The binder, a nanobody, covered a helical face and the neighbouring loops of a HEPN AbiJ-N-terminal domain-containing protein from Alphaproteobacteria. Acidic side chains ran along this surface, beside a methionine and a loop bearing a tyrosine and a tryptophan.

Target sequence: MSFSKKHGYSSNPAIRFREAAPEGLRYAIIQCAYDFLNYDQIRTCLCRTLVQAPDSYNWSEIPNIRDEVMGLIGDAEWYKVYDAVEDLVSYIEDRRGYDAAVEFAGKINSIFEDIGAGWQVMAHEGVVMRGDADFEGAVASSHSVLGATGFDVAQREIREALADLSRRPEADLTGAIHHALGALEVTLRYIHGSEGDLNSLATKVGLPKPLDEALKKMWGYSSNFGRHVSPTKVPTADDAQLIVHLSSAYCKYLVSIPKV

Starting nanobody: QVQLQESGGGLVQAGGSLRLSCAKSGRTSSSSDMGWFRQAPGKEREFVAAIYRFFGTTNYADSVKGRFTILRDKGMNTAYLQMNSLEPEDTAVYYCAAKYRDKALGGPEQFWGQGTQVTVSS

Modelled complex:
């Protein structure tokens, strides 16, 4: 842990971008990969990600594969750079084993944090959206509590919401909202033991007033974005993150209160 | 389409020097690998020199190492071949080549100039 992180100066740096892959990041990814792979292997992986053929012309007896690799990742669309990280993790695991892949992912995550990229490498999930500390805390703790208490459907819905936020080149914001509200609704059904939508069940599970009304109002607000098959309003990324955050917090809260 | 035009060829005495130029133009005028090849009468076209687009790394055939230098302008549209200490065996048609990746085609394409004659008299 660096001095800055130890003393709280940069323990959770700001998110500066998501829909970009700066040149410096592209260099850093290849330098990290080179600690585990040779340039021919890196080229093989990049060509698969980018749906490109390797250079097969014989301009010389020994082509400069390093230059080719840097050109491939340098010319790639921003979202393909993050797809390439996913594929490199898998390739390193296949060639060098699990511990090497974890080390590579850790180095990449440090770079993402340092430059403010709104992404993170998660085991078995790939490169997923990274939110601020409060978002990450709420989602992680809700996912953990739901799993530990047997709310498997709700836990899966939270995971699906995160997957939708992480889709490239465009997040599925409507899908994320749908899954987040679904997690909340199935949590309520499991607690009460009956059918119903969120609005009807919020009262039945015994939430204190006005908290039951706050939950119902969140549900009503969100109906414009993704509760329906054909929402009437297009959500922003901030809207989707807010609803995923709130739904996660409510799920954790509902599971934690005494049953009446 | 990429187009390449060579210039600077001609007749020179053994031991002399020439500088070839290759101007790249066309709708895909972004940076590319650039190179020089040559073909003597009755022989196959052979590699002479290359300069790669990203780092500007150079590569030379053994027969020209130390005598020829490939250079490229900052704009990446012109490559040069400085040929020093020319020998009669260097007599050939010199061709400029470029390699370019078109994302729509899924791999690199190779383009050739029309060639420029270099004749080295003894």
């Amino acid at each position: 842990m660096s001095f800055s992180k130890k003393h709280g100066y940069s323990s959770n740096p700001a998110i500066r971008f998501r829909e970009a892959a700066p040149e410096g990041l592209r260099y850093a990814i290849i330098q990290c990969a080179y600690d585990f792979l040779n340039y021919d292997q890196i080229r093989t992986c990049l060509c698969r990600t980018l749906v490109q053929a390797p250079d097969s012309y014989n301009w010389s007896e020994i082509p400069n594969i390093r230059d080719e690799v840097m050109g491939l990742i340098g010319d790639a669309e921003w979202y393909k750079v993050y797809d390439a990280v996913e594929d490199l993790v898998s390739y390193i695991e296949d060639r060098r084993g699990y511990d090497a892949a974890v080390e590579f992912a850790g180095k990449i995550n440090s770079i993402f944090e340092d430059i403010g990229a709104g992404w993170q490498v998660m085991a078995h999930e790939g490169v997923v959206m990274r939110g601020d500390a409060d978002f990450e805390g709420a989602v992680a703790s809700s996912h953990s509590v739901l799993g530990a208490t047997g709310f498997d459907v709700a836990q899966r819905e939270i995971r699906e919401a995160l997957a939708d936020l992480s889709r490239r080149p465009e997040a599925d914001l409507t899908g994320a909202i749908h899954h987040a509200l679904g997690a909340l609704e199935v949590t309520l059904r499991y607690i009460h033991g009956s059918e119903g939508d969120l609005n009807s069940l919020a009262t039945k599970v015994g939430l204190p007033k006005p908290l039951d009304e706050a939950l119902k109002k969140m549900w009503g607000y969100s109906s414009n974005f993704g509760r329906h098959v054909s929402p009437t309003k297009v959500p922003t990324a901030d809207d989707a993150q807010l609803i995923v955050h709130l739904s996660s917090a409510y799920c954790k809260y509902l599971v934690s209160i005494p049953k009446v | 389409q990429v187009q390449l035009q060579e210039s600077g060829g001609g007749l020179v005495q053994a031991g002399g020097s020439l500088r070839l130029s290759c101007a790249k133009s066309g709708r895909t005028s972004s940076s590319s690998d650039m190179g020089w090849f040559r073909q003597a009468p009755g022989k196959e076209r052979e590699f002479v020199a290359a300069i790669y687009r990203f780092f500007g790394t150079t590569n030379y055939a053994d027969s020209v190492k130390g005598r020829f230098t490939i250079l490229r302008d900052k704009g990446m549209n012109t490559a040069y071949l400085q040929m020093n200490s020319l020998e009669p065996e260097d007599t050939a048609v010199y061709y400029c080549a470029a390699k370019y990746r078109d994302k729509a085609l899924g791999g690199p394409e190779q383009f050739w100039g029309q060639g420029t004659q270099v004749t080295v008299s003894s």

All structures and binding outcomes described here were computed, not measured. Residues were numbered sequentially along each chain, without an antibody numbering scheme. Every substitution was in the binder, and each mutant was compared with the baseline, the best design up to that point.

The mutant p.Ala97Trp + p.Lys99Gly + p.Glu109Ile was predicted to bind far worse than the starting design. In CDR3, Ala97 had rested against target Trp59, while Lys99 lay along target Tyr57 and Trp59 and formed a salt bridge with Asp55. Glu109 only grazed that tyrosine. No reliable complex emerged, possibly because of crowding at position 97, the missing lysine, or both.

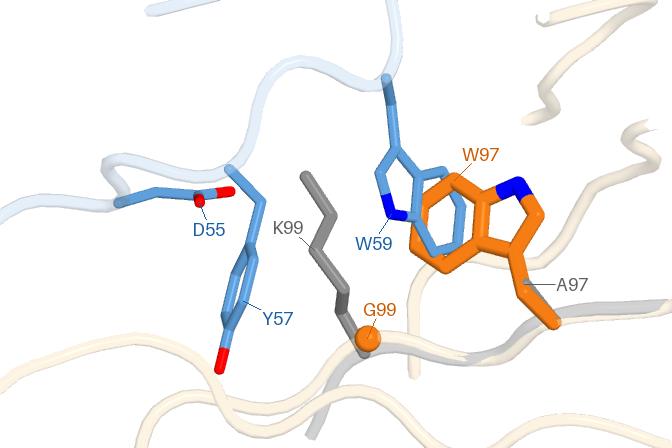
Substitutions p.Lys99Gly and p.Ala97Trp on the baseline pose near target Asp55, Tyr57 and Trp59, with old side chains gray, new ones orange and target residues blue. Each close-up shows one of several predicted models, with close polar atoms joined by dashes; the text counts only contacts that most of the models share.

With p.Arg53Gln + p.Phe55Asn + p.Gly106Asp, predicted affinity decreased sharply. In CDR2, Arg53 had paired with target Asp75, and Phe55 had packed against target Arg66, Asp67 and Met70. The backbone of Gly106 in CDR3 had hydrogen-bonded to that of target Ala53. A positive charge, a ring and a flexible glycine went together, so their effects could not be separated.

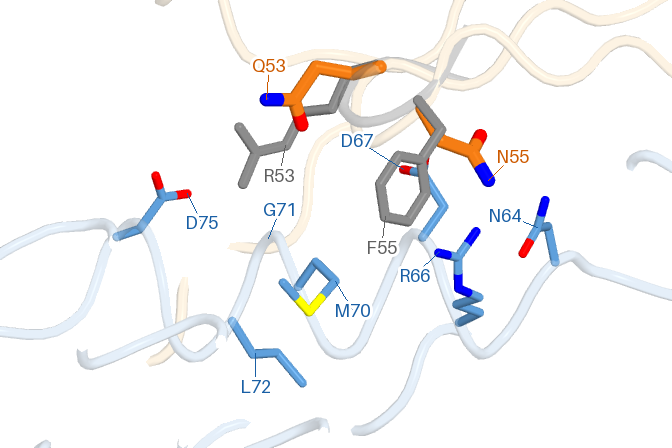
Substitutions p.Phe55Asn and p.Arg53Gln on the baseline pose, near target Arg66, Asp67, Met70 and Asp75.

On its own, p.Asp33Ala produced a large predicted loss. Asp33 in CDR1 had touched target Trp59 and sat near the like charges of target Asp55 and Asp67. Removing it might have eased repulsion, yet the mutant found no dependable pose. The contacts did not explain this.

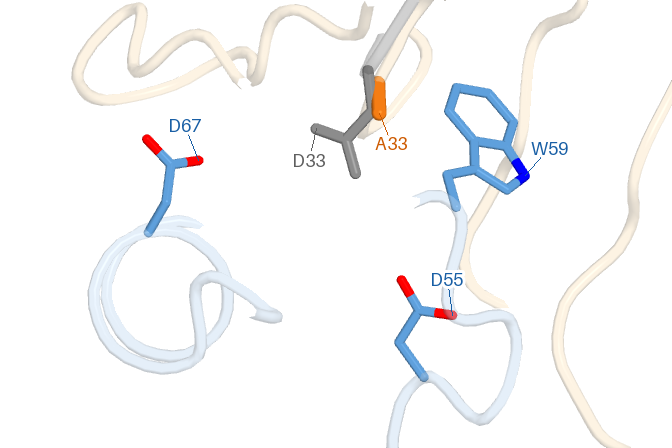
Substitution p.Asp33Ala, with target Asp55, Trp59 and Asp67.

Computed binding went down steeply for p.Phe54Leu + p.Gly106Lys + p.Gly107Phe. Phe54 in CDR2 had leaned on target Met70, with its backbone hydrogen-bonded to Asp67. Both glycines lay by target Ala53, where large side chains may have disturbed the close approach of CDR3. Losing the ring could also have contributed.

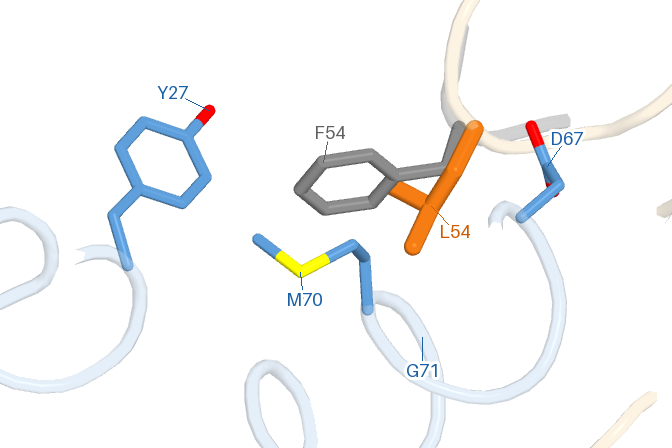
Substitution p.Phe54Leu on the baseline pose, near target Tyr27, Asp67, Met70 and Gly71.

The substitution p.Arg101Lys was predicted to impair binding severely. Arg101 in CDR3 had hydrogen-bonded to target Gln52 and the Ala53 backbone, formed a salt bridge with Glu68 and packed against Leu72. Lysine kept the charge, which suggested that the reach and multiple hydrogen-bond donors of arginine mattered.

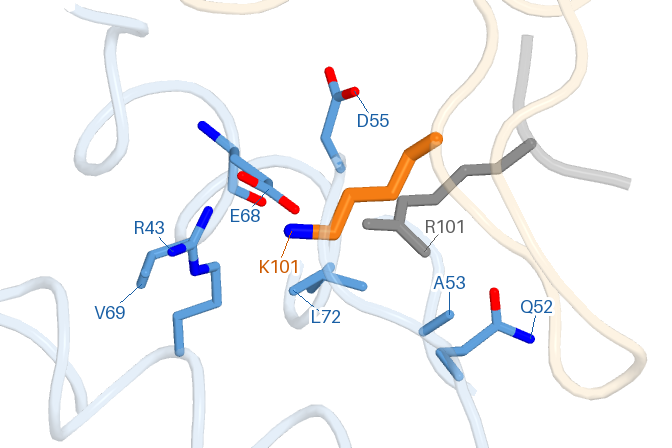
Substitution p.Arg101Lys on the baseline pose, near target Gln52, Ala53, Glu68 and Leu72.

For p.Phe54Ile + p.Thr57Val + p.Glu109Gly, the predicted loss was large. Thr57 in CDR2 had only brushed target Asn64, as Glu109 had target Tyr57. The most substantial contact at stake was that of Phe54 with target Met70, which a branched side chain might match poorly, although this was not tested alone.

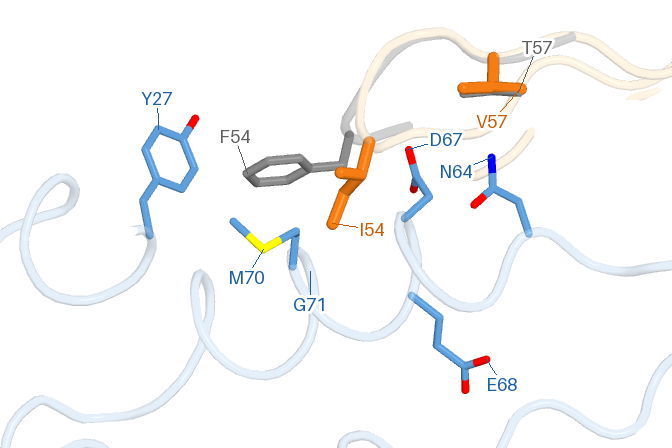
Substitutions p.Phe54Ile and p.Thr57Val on the baseline pose, near target Asn64, Asp67 and Met70.

The combination p.Met34Trp + p.Lys99Thr + p.Arg101Gln was predicted to bind much worse. Neutral replacements for Lys99 and Arg101 could not form their salt bridges to target Asp55 and Glu68. Met34 in CDR1 had scarcely reached target Trp59, but a tryptophan there may have strained the nanobody's fold.

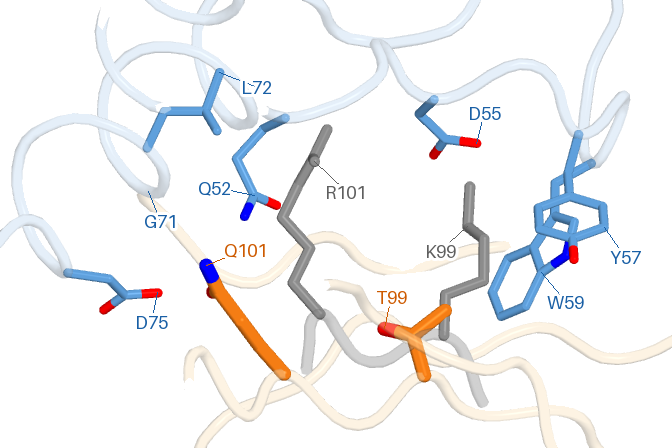
Substitutions p.Arg101Gln and p.Lys99Thr on the baseline pose, near target Gln52, Asp55, Tyr57 and Trp59.

Predicted affinity decreased markedly with p.Arg53Tyr. Besides pairing with target Asp75, the arginine had lain against target Gly71 and hydrogen-bonded to its backbone. A rigid, neutral ring apparently could not replace that long, charged side chain.

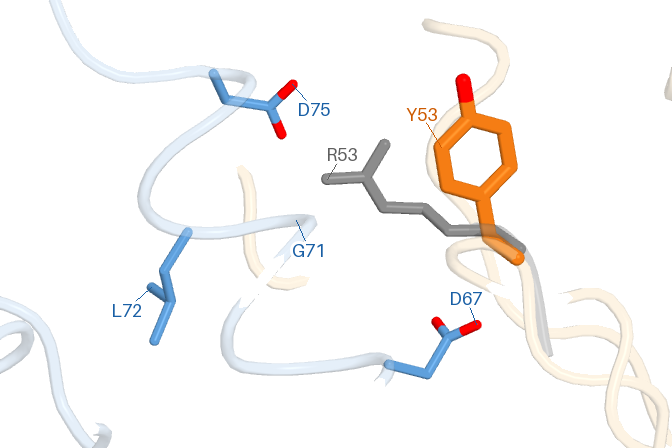
Substitution p.Arg53Tyr on the baseline pose, near target Gly71 and Asp75.

At the same position, p.Arg53Glu sent computed binding far down. Glutamate would have set a negative charge facing target Asp75, probably turning attraction into repulsion. No credible binding mode was found.

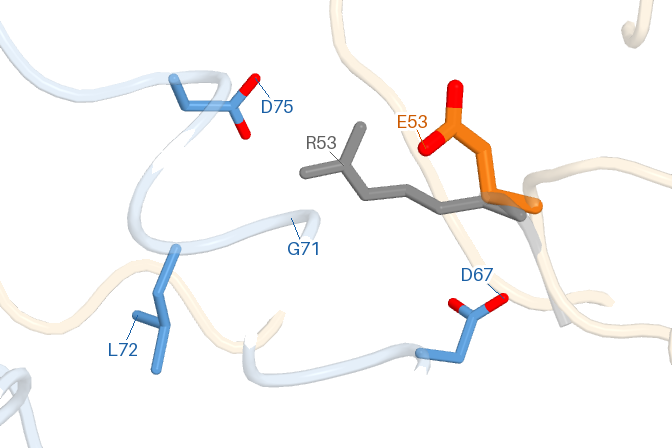
Substitution p.Arg53Glu on the baseline pose, near target Asp67, Gly71 and Asp75.

A large predicted loss followed p.Phe55Ile. The ring had spread across target Arg66, Asp67 and Met70, while the residue's backbone hydrogen-bonded to Asp67. Isoleucine was still hydrophobic, so the broad, flat shape of phenylalanine seemed to be what suited this patch.

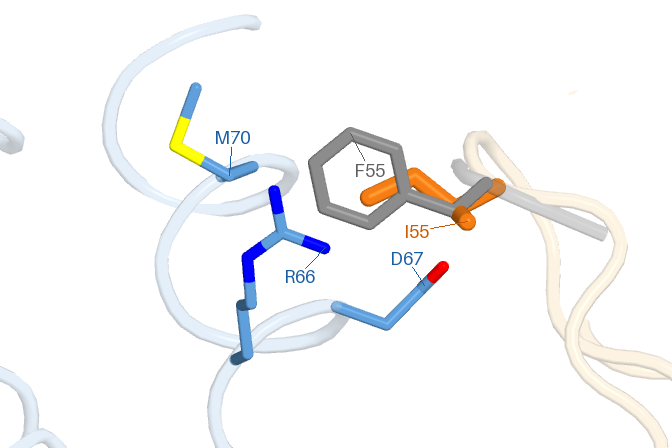
Substitution p.Phe55Ile on the baseline pose, near target Arg66, Asp67 and Met70.

The mutant p.Ala50Ile was predicted to bind far worse. Ala50 in CDR2 had enclosed target Trp59 together with binder Ala97 and the framework residues Phe37 and Phe47. The larger side chain probably took up space that the target's indole ring needed.

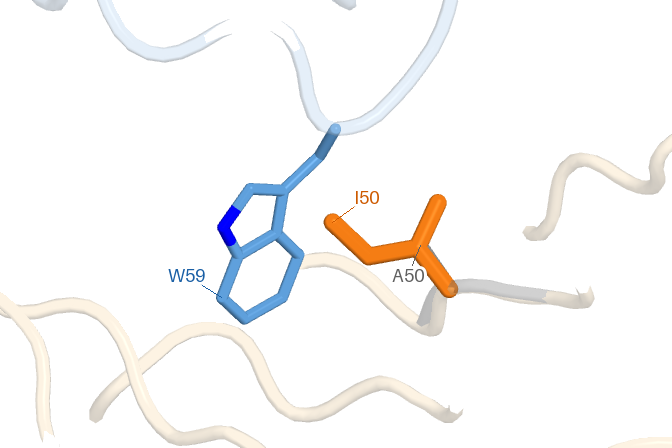
Substitution p.Ala50Ile on the baseline pose, beside target Trp59.

Together, p.Tyr52Phe + p.Arg53Thr + p.Lys103Glu were predicted to impair binding greatly. Tyr52 in CDR2 had hydrogen-bonded to target Ser60, while Arg53 and the CDR3 residue Lys103 had paired with target Asp75 and Glu77, respectively. A hydroxyl and two positive charges were removed, and an acid was added near an acidic surface. Any of these could have contributed.

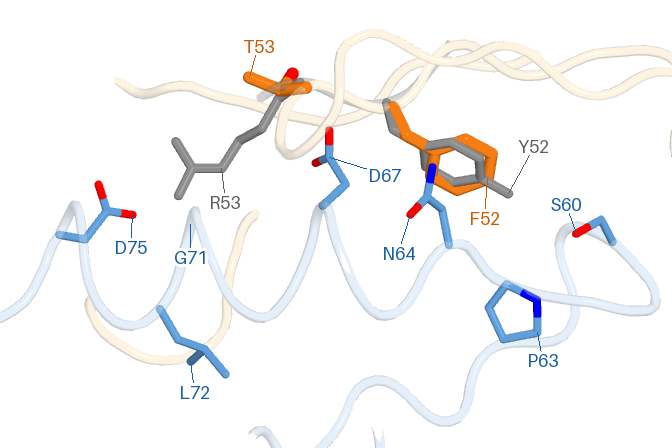
Substitutions p.Tyr52Phe and p.Arg53Thr on the baseline pose, near target Ser60, Asn64, Asp67 and Asp75.

With p.Thr57Pro, computed binding went down a long way. The threonine's faint contact with target Asn64 hardly accounted for this. Proline restricts the backbone and lacks an amide hydrogen, so it may have distorted CDR2.

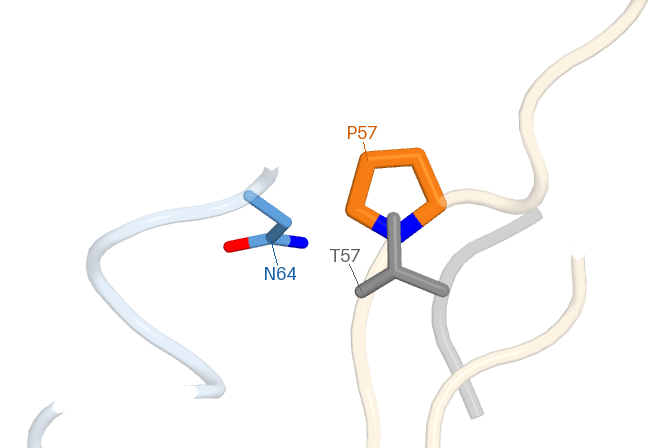
Substitution p.Thr57Pro on the baseline pose, beside target Asn64.

The predicted loss for p.Arg53Gly was large. Glycine left no side chain to reach target Gly71 or Asp75. With bulky, acidic and minimal replacements all faring alike, the likeliest common cause was the loss of arginine's own interactions.

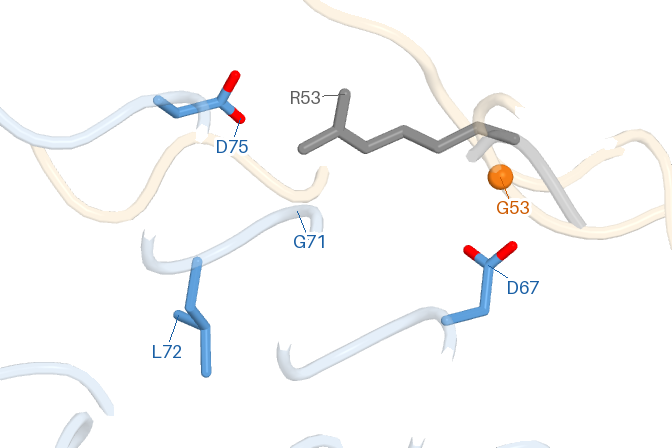
Substitution p.Arg53Gly on the baseline pose, near target Gly71, Leu72 and Asp75.

The substitution p.Ser32Leu was predicted to improve binding and became the baseline. Neither serine nor leucine at this CDR1 position made a persistent target contact. Elsewhere, binder Arg101 gained packing against target Gln52, and the backbone of binder Lys103 gained a hydrogen bond to the same residue. The effect appeared indirect, perhaps a steadying of CDR3.

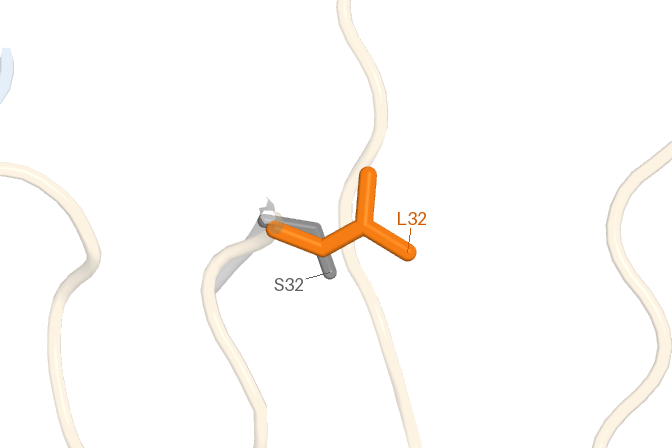
Substitution p.Ser32Leu, with no target residue near enough to be drawn.

Against this baseline, p.Gly35Ala + p.Arg53Lys + p.Lys103Leu was predicted to bind far worse. Gly35 in CDR1 had skimmed target Trp59, where an added methyl might have intruded. Lysine at position 53 kept the charge but perhaps not the arginine's bonds to target Gly71 and Asp75. Leucine could not reproduce the salt bridge from Lys103 to target Glu77. No single cause could be assigned.

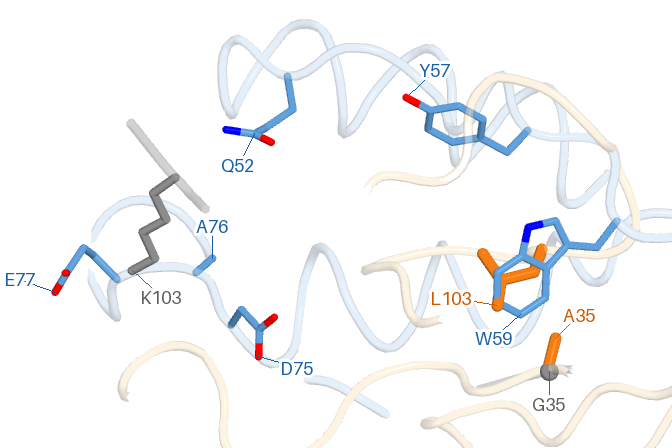
Substitutions p.Lys103Leu and p.Gly35Ala on the baseline pose, near target Gln52, Trp59, Asp75 and Glu77.

Predicted affinity increased with p.Asp33Ala + p.Phe54Tyr + p.Pro108Val, and all three were carried forward alongside Leu32. Ala33 still touched target Trp59 but no longer placed a negative charge near Asp55 and Asp67. Tyr54 kept the phenylalanine's contacts, extended its packing to target Gly71 and added a hydrogen bond to Asp75. Valine at position 108 in CDR3 packed against target Tyr57 as well as Asp55, which the proline had already touched.

Elsewhere, binder Thr57 gained a hydrogen bond to target Asn64, binder Lys99 gained one to the target Tyr57 backbone, and binder Asn59 packed against target Ser60. Lys103 lost its salt bridge to target Glu77. No substitution could take sole credit, and since p.Asp33Ala alone had given a large predicted loss, its effect seemed to depend on the accompanying changes.

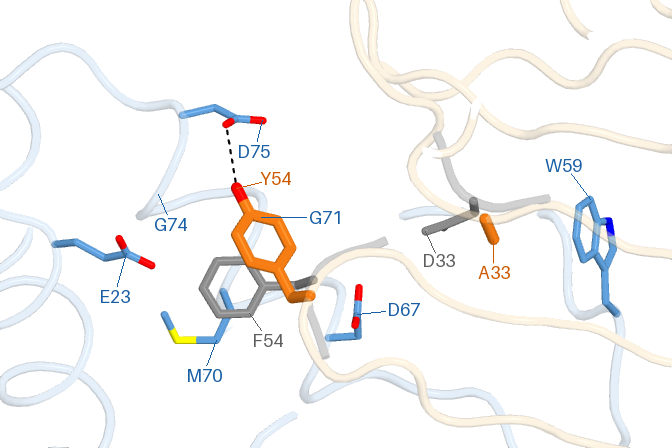
Substitutions p.Phe54Tyr and p.Asp33Ala, with target Trp59, Asp67, Met70, Gly71 and Asp75.

The best design overall was p.Ser32Leu + p.Asp33Ala + p.Phe54Tyr + p.Pro108Val. It was predicted to bind better than the start, and its interface was modelled with moderate confidence.

Final nanobody: QVQLQESGGGLVQAGGSLRLSCAKSGRTSSSLAMGWFRQAPGKEREFVAAIYRYFGTTNYADSVKGRFTILRDKGMNTAYLQMNSLEPEDTAVYYCAAKYRDKALGGVEQFWGQGTQVTVSS

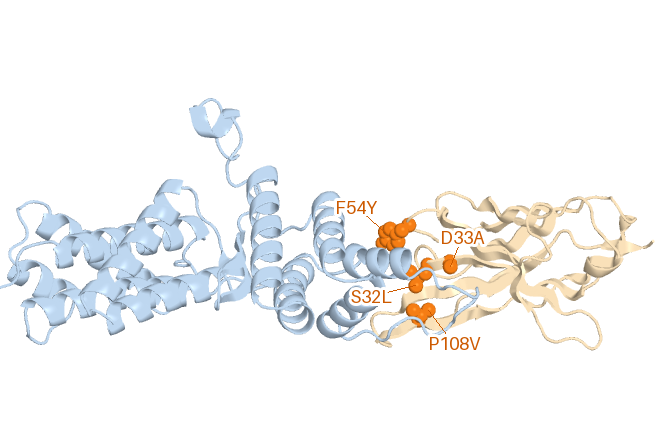
The final complex, with the target pale blue, the binder pale orange and the side chains that differed from the start as orange spheres.

For this target, the predictions favored a roomy pocket for its Trp59, lined by binder Phe37 and Phe47 and by small residues at positions 33, 50 and 97. They favored positive side chains facing its acids: Arg53 at target Asp75, Lys99 at Asp55 and Arg101 at Glu68, where lysine was no substitute. Along the helix, they favored aromatic rings at binder positions 52, 54 and 55, the latter two over target Met70. Leu32, Ala33, Tyr54 and Val108 were supported as a set, with only Leu32 giving a predicted gain alone.

The single substitutions argued against replacing Arg53 or Arg101, enlarging Ala50, trading the ring at position 55 for a branched chain, putting proline at position 57 or removing Asp33 in isolation. Replacing Lys99 or the glycines at 106 and 107 also looked unfavorable, though only mutants with several substitutions tested them.